# A nanobody interface on a CopG family protein

The site considered here, on a CopG family ribbon-helix-helix protein from Aeromonas, mixes nonpolar strand residues with acidic and basic side chains beside an exposed loop. A binder must cover the nonpolar surface while leaving nearby charges paired or solvated. All structures and binding outcomes below are computed predictions, with no experimental measurements behind them.

Target sequence: MKLSTKQIRLHKLAILLCDGAEVKSERIMAELECSAPTFTRTLREFKEEYGAEVAYKKASQSYVLINKGVIISQDIEQMKQRLLENKKENNNVVNIAKPQKKSISVSIDFKLSKQLNKVAMELNATRSEIIEVLIRNFGSKEQLSKIFEDAA

Starting nanobody (VHH) sequence: QVQLVESGGGLVQAGGSLRLSCAASGFTGSIMVFHWYRQAPGKEREWVAAINVSDGSTHYADSVKGRFTISRDNAKNTVYLQMNSLKPEDTAVYYCNVIEKVGPEEYEDYWGQGTQVTVSS

A model of the two together, with the target as the first chain:
């Protein structure tokens, strides 16, 4: 069974807290691989999901489980197994990601903007495609360094 | 005036037993959890055992499972640590720690002064 990101964090948090030791905030965020706001949400969800009560110790910046709510020992073992199985499935899955695109904003000379639009129209391409072609073919540090030197 | 008084430490030969006590008094709120910690020379303080007041559940560090037993006396707010099959690596100052609930989602914790346990080979 594949776990959601939320389920992964809840399982990790339950495992960390349910052995009874105090656990530092830094360690929890490191193990959950999350930010402080995400940890705060996960802790709220943990309390709500399981009816658990968790104490914060300010001096040591640590959390201690006060009440397990509905969690029992078998649940912890199941959570450990689910995390292990989820890790194996992720290692075997080939992720086919779409090419990433990033929007950027630049200011260029008005005449060059008009030339870019004209060339894109003539080639039946987008402005982005023209810029990408130019970068692929002429965008190396070596090529650009020579151009800047010659322009001097 | 919260007070935690540990007792029962001492010198014992490897394989022997000791029973530590921690008597808790002066609390105005509800005691929620009793902990035992220990600190060996030159090392960080480490958690040893816990007992939750709400359900009586007990928890142990892997290094002491099967050898140590935490228990409490509800009437006296006293927690015990029965330490059996002691090893030289159990040598440390043992500390009692108590978590008190002082309000909605408000907790304070308190430490005892510690009691020395020395296990000779």
């Amino acid at each position: 069974m594949k776990l959601s990101t939320k389920q992964i964090r809840l399982h990790k948090l339950a495992i960390l807290l349910c052995d009874g030791a105090e656990v530092k905030s830094e360690r929890i965020m490191a193990e959950l691989e999350c930010s402080a706001p995400t940890f705060t949400r996960t802790l709220r969800e943990f309390k709500e999901e399981y009816g658990a009560e968790v104490a914060y110790k300010k001096a040591s910046q640590s959390y201690v489980l006060i009440n397990k709510g509905v969690i029992i020992s078998q649940d912890i073992e199941q959570m450990k197994q689910r995390l292990l199985e989820n890790k194996k499935e992720n290692n075997n899955v080939v992720n086919i990601a779409k090419p990433q695109k990033k929007s950027i904003s630049v200011s260029i000379d008005f005449k060059l903007s008009k030339q870019l639009n004209k060339v894109a129209m003539e080639l039946n391409a987008t402005r982005s495609e023209i810029i990408e072609v130019l970068i692929r073919n002429f965008g190396s540090k070596e090529q650009l360094s020579k151009i800047f030197e010659d322009a001097a | 005036q919260v007070q935690l008084v540990e007792s029962g430490g001492g010198l014992v030969q490897a394989g022997g037993s000791l029973r530590l006590s921690c008597a808790a008094s002066g609390f105005t709120g509800s005691i929620m959890v009793f902990h035992w910690y220990r600190q060996a020379p030159g090392k960080e303080r480490e958690w040893v055992a816990a007992i939750n007041v709400s359900d009586g559940s007990t928890h142990y560090a892997d290094s002491v499972k099967g050898r140590f037993t935490i228990s409490r006396d509800n009437a006296k707010n006293t927690v015990y640590l029965q330490m059996n099959s002691l090893k030289p690596e159990d040598t440390a100052v043992y500390y009692c720690n108590v978590i008190e609930k002082v309000g909605p989602e408000e907790y304070e914790d308190y430490w005892g002064q510690g009691t020395q346990v020395t296990v000779s080979s």

Numbering is sequential along each chain, not by antibody convention. Initially, binder Met32, Val33, Ile99 and Tyr107 surround target Ile66, while binder Trp47 and His59 cover the target loop around Gly20. Binder Lys101, Glu105 and Asp109 form salt bridges with target Glu53, Lys47 and Lys57, respectively. Each candidate mutates the best binder so far, the parent sequence, and is compared with it.

## Target Ile66 and its surroundings

With p.Met32Gln/p.Ser57Asp, the binder is predicted to bind more tightly. Binder Gln32 rests on target Ile66 as methionine did, and binder Asp57 forms a salt bridge with target Lys68, which serine only grazed. The charge pair plausibly helps, although neither mutation is tested alone. Both are carried forward.

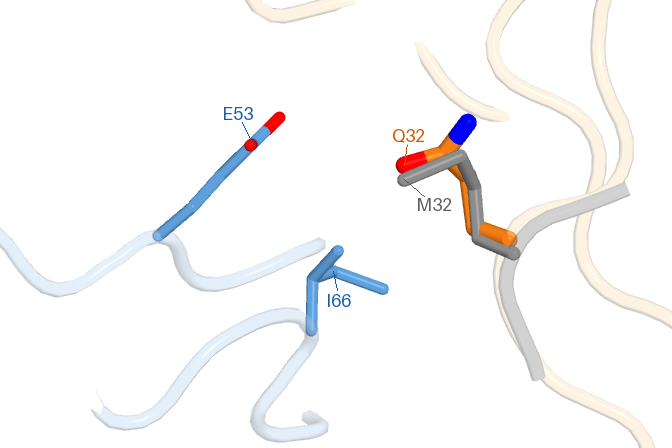
Mutation p.Met32Gln near target Glu53 and Ile66, with the old side chain gray, the new one orange and target residues blue. Each close-up shows one of several predicted models, with close polar atoms joined by dashes; the text follows the consensus of the predictions, so the two can differ.

In the p.Gln32Leu/p.Ala50Asn/p.Ile99Leu candidate, predicted target engagement is greatly reduced, so the parent sequence stays. Binder Leu32 still meets target Ile66, and binder Asn50 and His59 gain backbone hydrogen bonds to target Gly20 and Asp19. However, binder residue 99 leaves target Lys57 and Val64, binder Val33 and Tyr107 leave target Ile66, and binder Trp47 leaves target Gly20. The lost packing apparently outweighs the new bonds.

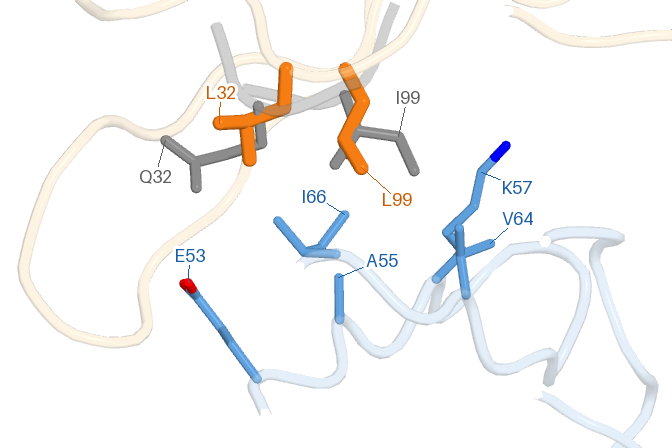
Mutations p.Ile99Leu/p.Gln32Leu near target Glu53, Ala55, Lys57, Val64 and Ile66.

For p.Gln32Glu/p.Asp55Glu/p.Tyr107Asn, modelled recognition is far poorer, and no reliable pose emerges. In the parent sequence, binder Gln32 touches target Ile66, binder Asp55 pairs with target Lys68, and binder Tyr107 hydrogen-bonds to target Glu53 while covering Ala55 and Ile66. Disturbing any of these could contribute.

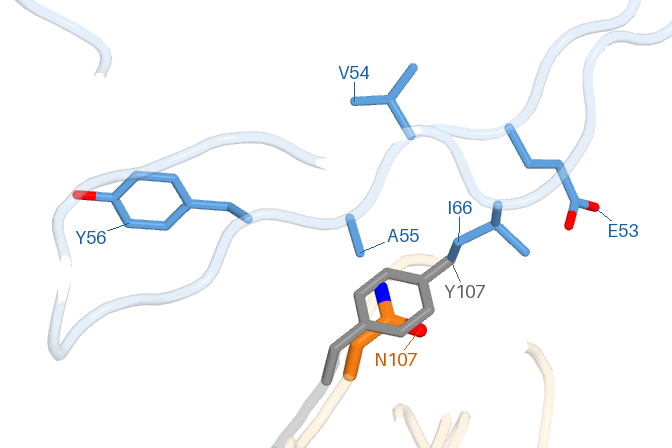
Mutation p.Tyr107Asn near target Glu53, Ala55 and Ile66.

## The charged rim and adjoining strands

With p.Asp57Lys/p.Tyr107Arg/p.Asp109Lys, computed recognition falls far below that of the parent sequence, and the binder cannot be placed confidently. The replaced aspartates paired with target Lys68 and Lys57, so lysines here probably turn attraction into repulsion. The ring over target Ala55 is also removed.

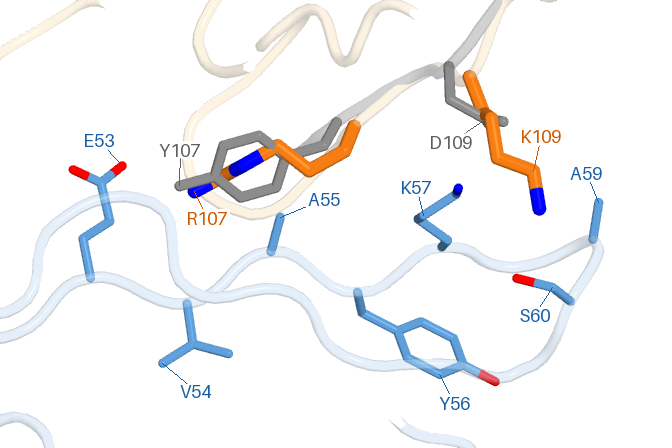
Mutations p.Tyr107Arg/p.Asp109Lys laid onto the parent pose, near target Glu53, Ala55 and Lys57.

With p.Asn97Leu/p.Tyr107Gly, the binder is predicted to bind about as tightly, and the parent sequence is kept. The pose changes: binder residue 97 trades a hydrogen bond to target Lys57 for packing against Lys68, and binder residue 107 leaves the strands to skim target Cys18, Asp19 and Ser73. This does not show that tyrosine is dispensable in the original pose.

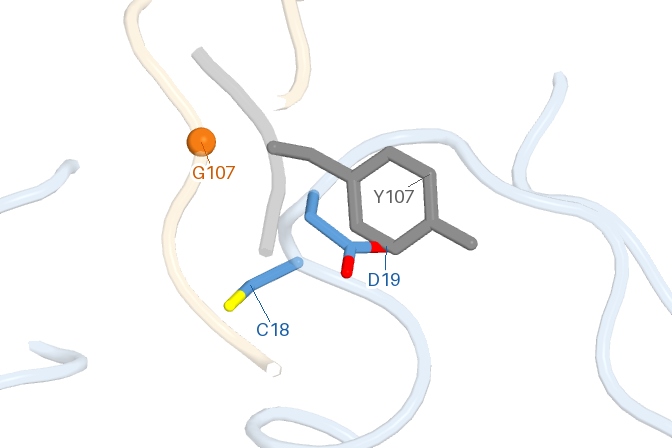
Mutation p.Tyr107Gly near target Cys18 and Asp19, with the old binder laid onto the new pose.

The p.Ser54Lys/p.Asp109Ser candidate shows sharply reduced predicted engagement and no dependable pose. Binder Ser54 had hydrogen-bonded to target Asn67, and binder Asp109 had paired with target Lys57. A neutral serine cannot replace that salt bridge, which may explain part of the loss.

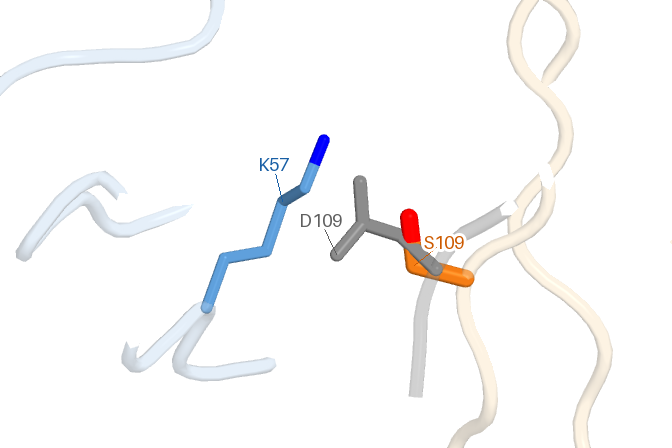
Mutation p.Asp109Ser beside target Lys57.

In the p.Asp57Tyr/p.Asp109Arg candidate, modelled recognition is much poorer, again without a trustworthy pose. Target Lys68 and Lys57 lose these aspartate partners, and binder Arg109 would be expected to repel the latter.

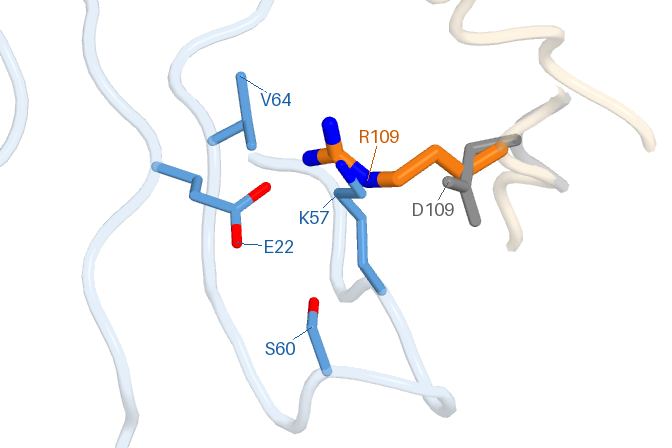
Mutation p.Asp109Arg laid onto the parent pose, near target Glu22, Lys57, Ser60 and Val64.

For p.Ser54Asp/p.Lys101Arg, predicted recognition roughly equals that of the parent sequence, which is retained. Binder Arg101 preserves the salt bridge to target Glu53. Binder residue 54 gives up its hydrogen bond to target Asn67 and brings a like charge near that same glutamate, a cost that seems small or offset.

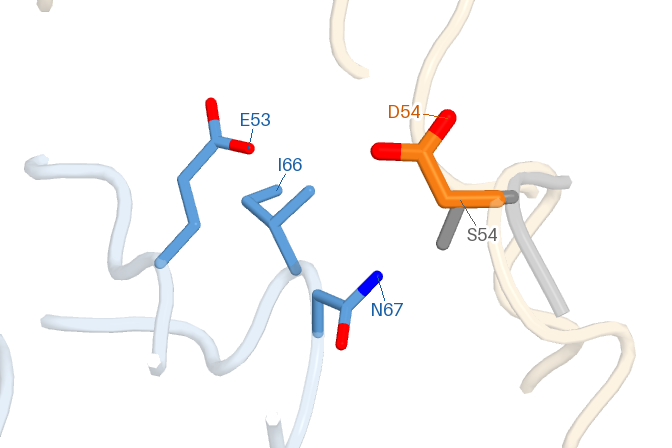
Mutation p.Ser54Asp near target Glu53, Ile66 and Asn67.

With p.Gln32Arg/p.Asp57Leu, the binder is expected to bind far less tightly. Binder Arg32 keeps contact with target Ile66 and gains a salt bridge to Glu53, but binder Leu57 can only lean against target Lys68, and binder Tyr107 slips off target Ile66. The new charge pair apparently cannot repay these losses.

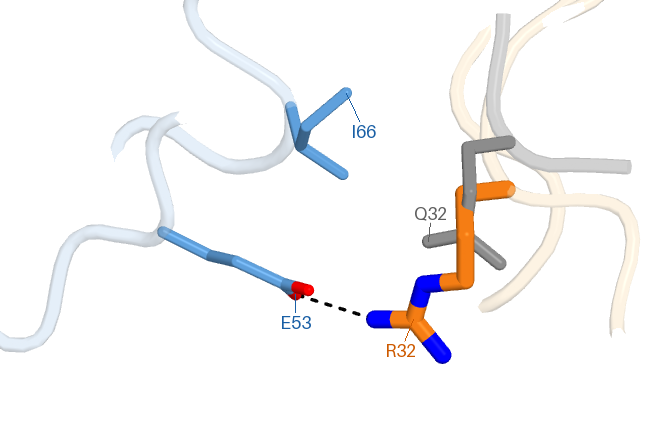
Mutation p.Gln32Arg near target Glu53 and Ile66.

## Target Leu65 and the Cys18 to Gly20 loop

The p.Asn52Leu/p.His59Tyr/p.Lys101Arg candidate shows improved predicted engagement and becomes the parent sequence. Binder residue 52 exchanges a hydrogen bond to the target Ile66 backbone for packing against Leu65. Binder Tyr59 extends histidine's coverage of target Asp19 and Gly20 to Cys18. Binder Arg101 still pairs with target Glu53, and binder Ser54 settles against target Asn67. Broader packing is a likely cause, but no single mutation can be credited.

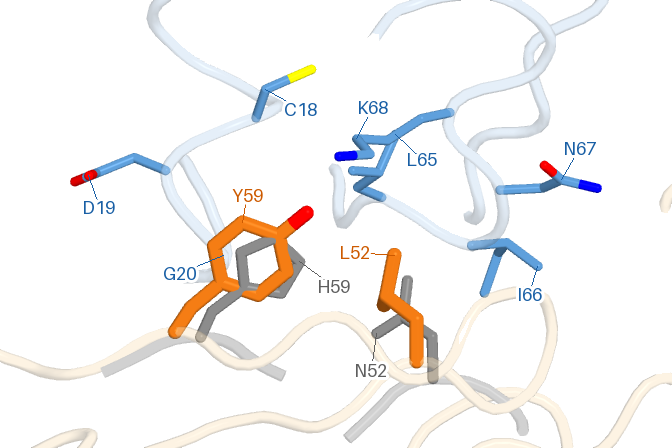
Mutations p.His59Tyr/p.Asn52Leu near target Cys18, Asp19, Gly20, Leu65 and Ile66.

In the p.Ile99Leu/p.Tyr107His candidate, modelled recognition is poorer, and the pose shifts. The original side chains together covered target Ala55, Val64 and Ile66. Binder Leu99 now only brushes the target loop, while binder His107 hydrogen-bonds to the target Cys18 backbone and touches Asp19 and Ser73, seemingly an inferior substitute for strand packing.

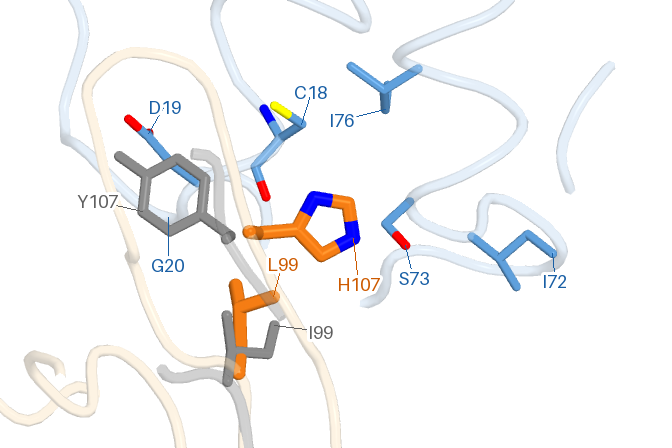
Mutations p.Tyr107His/p.Ile99Leu near target Cys18, Asp19, Gly20 and Ser73, with the old binder laid onto the new pose.

For p.Gln32Asn/p.Leu52Lys/p.Asp109Glu, computed recognition is far poorer than in the parent sequence, with no settled pose. The mutations shorten the side chain on target Ile66, put a charge where leucine met target Leu65, and lengthen the acid paired with target Lys57. Their effects cannot be separated.

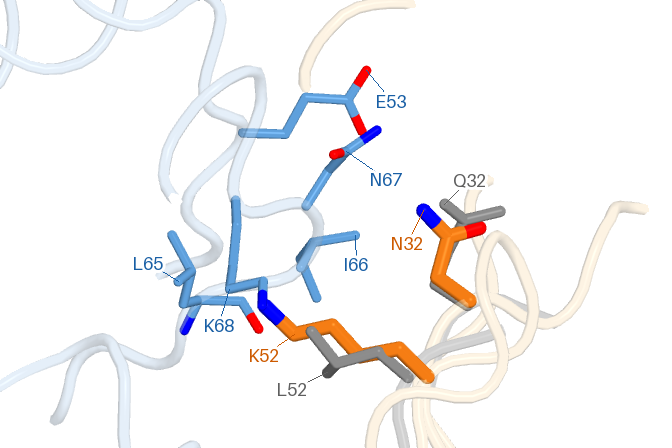
Mutations p.Leu52Lys/p.Gln32Asn near target Glu53, Leu65, Ile66 and Lys68.

With p.Val33Trp/p.Tyr59Gln, the binder is predicted to bind much less tightly, and its placement is uncertain. Tryptophan may be too large for the space valine occupied beside target Ile66, and glutamine lacks the ring that covered the target loop.

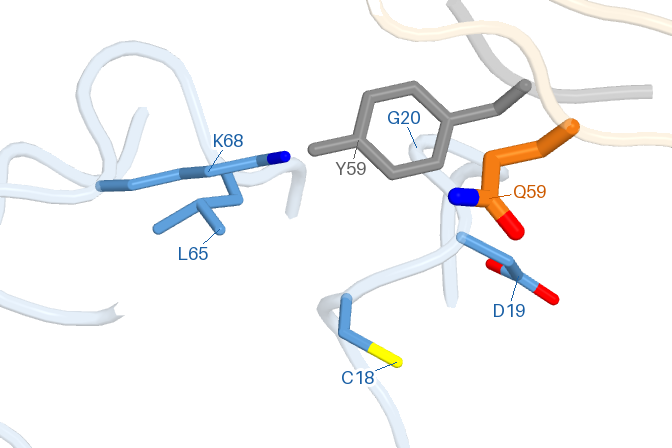
Mutation p.Tyr59Gln near target Cys18, Asp19 and Gly20.

The p.Leu52Asn/p.Tyr59Asn candidate shows greatly reduced predicted engagement. Binder Asn52 recovers its hydrogen bond to the target Ile66 backbone, and binder His35 gains one to the target Gly20 backbone. Yet the mutated residues stop covering target Leu65, Cys18 and Gly20, and binder Ser54 loses its packing against target Asn67. Here too, backbone hydrogen bonds seem a poor exchange for packing.

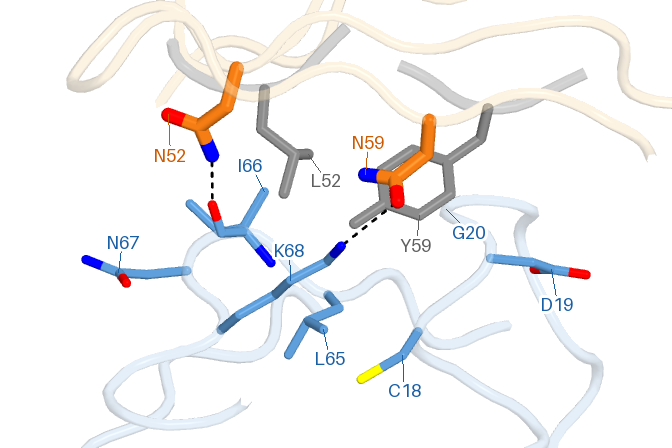
Mutations p.Tyr59Asn/p.Leu52Asn near target Cys18, Asp19, Gly20, Leu65 and Ile66.

## CDR1 and the target strand from Val64 to Ile66

In the p.Val33Ala/p.Asp55Gly candidate, modelled recognition is better, and both mutations enter the parent sequence. Binder Ala33 retains only slight contact with target Ile66, and binder Gly55 has no steady partner where aspartate grazed target Lys68. Binder Ser54 gains a hydrogen bond to target Asn67 and binder Asp57 packs against target Lys68, while binder Ile99 leaves target Val64. The mutated residues' own contacts do not explain the gain; smaller residues may let CDR2 sit better.

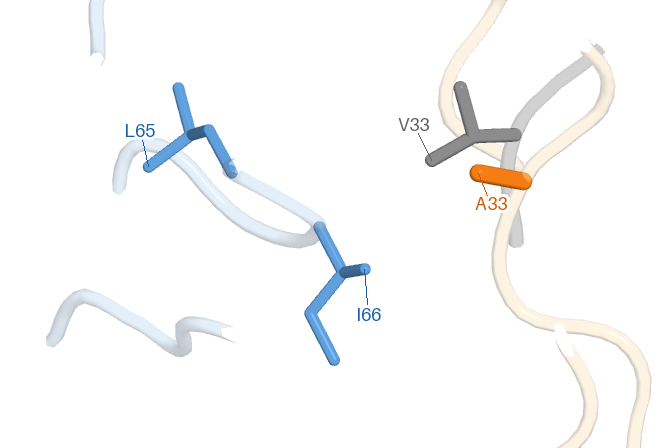
Mutation p.Val33Ala near target Leu65 and Ile66.

For p.Ala33Phe/p.Asn97Phe, predicted recognition is far below that of the parent sequence, and no credible pose results. Binder Phe33 may crowd target Ile66, and binder Phe97 cannot supply asparagine's hydrogen bond to target Lys57.

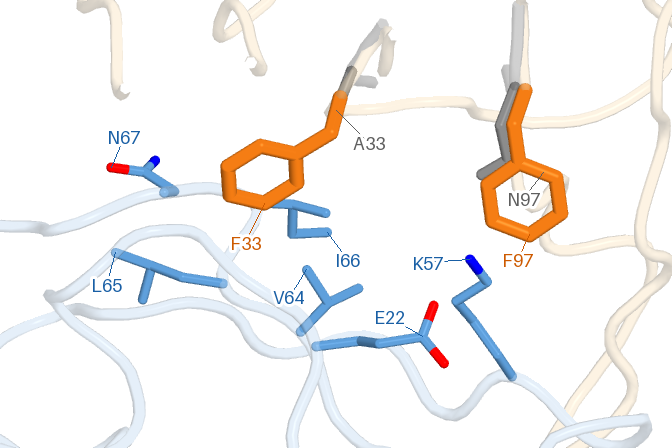
Mutations p.Ala33Phe/p.Asn97Phe laid onto the parent pose, near target Glu22, Lys57, Val64 and Ile66.

With p.Gln32Leu/p.His35Tyr, the binder is expected to bind far less tightly. Binder Leu32 stays on target Ile66. Where histidine made little contact, binder Tyr35 meets target Val64 and hydrogen-bonds to the Leu65 backbone, and binder Ile99 now reaches target Lys57. These added contacts leave the decline unexplained.

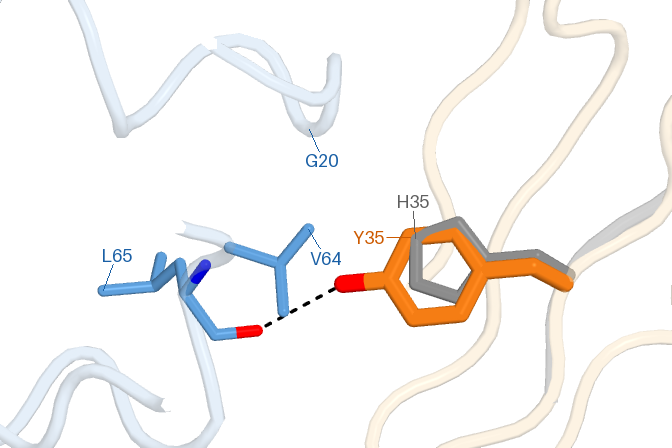
Mutation p.His35Tyr near target Gly20, Val64 and Leu65.

## The whole interface

The best design carries p.Met32Gln/p.Val33Ala/p.Asn52Leu/p.Asp55Gly/p.Ser57Asp/p.His59Tyr/p.Lys101Arg. Its interface is modelled with confidence, and its predicted binding is far better than that of the starting nanobody.

Final sequence: QVQLVESGGGLVQAGGSLRLSCAASGFTGSIQAFHWYRQAPGKEREWVAAILVSGGDTYYADSVKGRFTISRDNAKNTVYLQMNSLKPEDTAVYYCNVIERVGPEEYEDYWGQGTQVTVSS

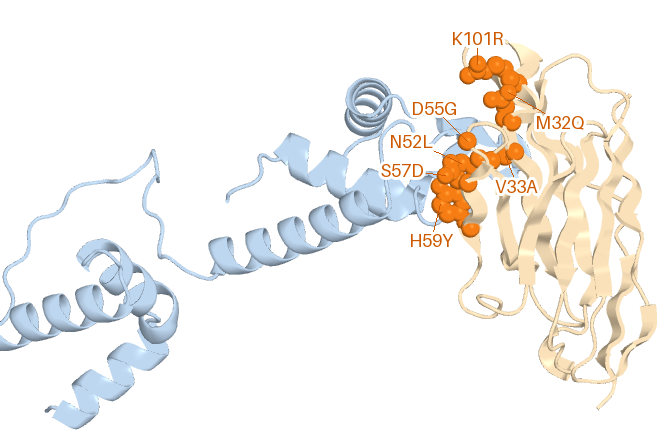
The final complex, with the target pale blue, the binder pale orange and side chains that differ from the start as orange spheres.

The predictions favor a packed centre with matched charges around it. Binder Gln32, Leu52 and Ile99 cover target Ile66, with the leucine also reaching target Leu65. Aromatic binder Trp47 and Tyr59 cover the target loop, and binder Tyr107 lies on target Ala55. At the rim, acidic binder Asp57, Glu105 and Asp109 pair with target Lys68, Lys47 and Lys57, and a basic residue at binder position 101 pairs with target Glu53. Binder Tyr37, Ser54 and Asn97 add hydrogen bonds to target Glu22, Asn67 and Lys57, respectively. Small residues suit binder positions 33 and 55.

The predictions disfavor replacing binder Asp57, Asp109 or Gln32, placing large rings at binder position 33 or leucine at 99, and giving up packing at binder positions 52 and 59 for polar side chains. Because every candidate combines mutations, these preferences remain inferences, and those for the unmutated binder Tyr37, Trp47 and Glu105 rest on modelled contacts alone.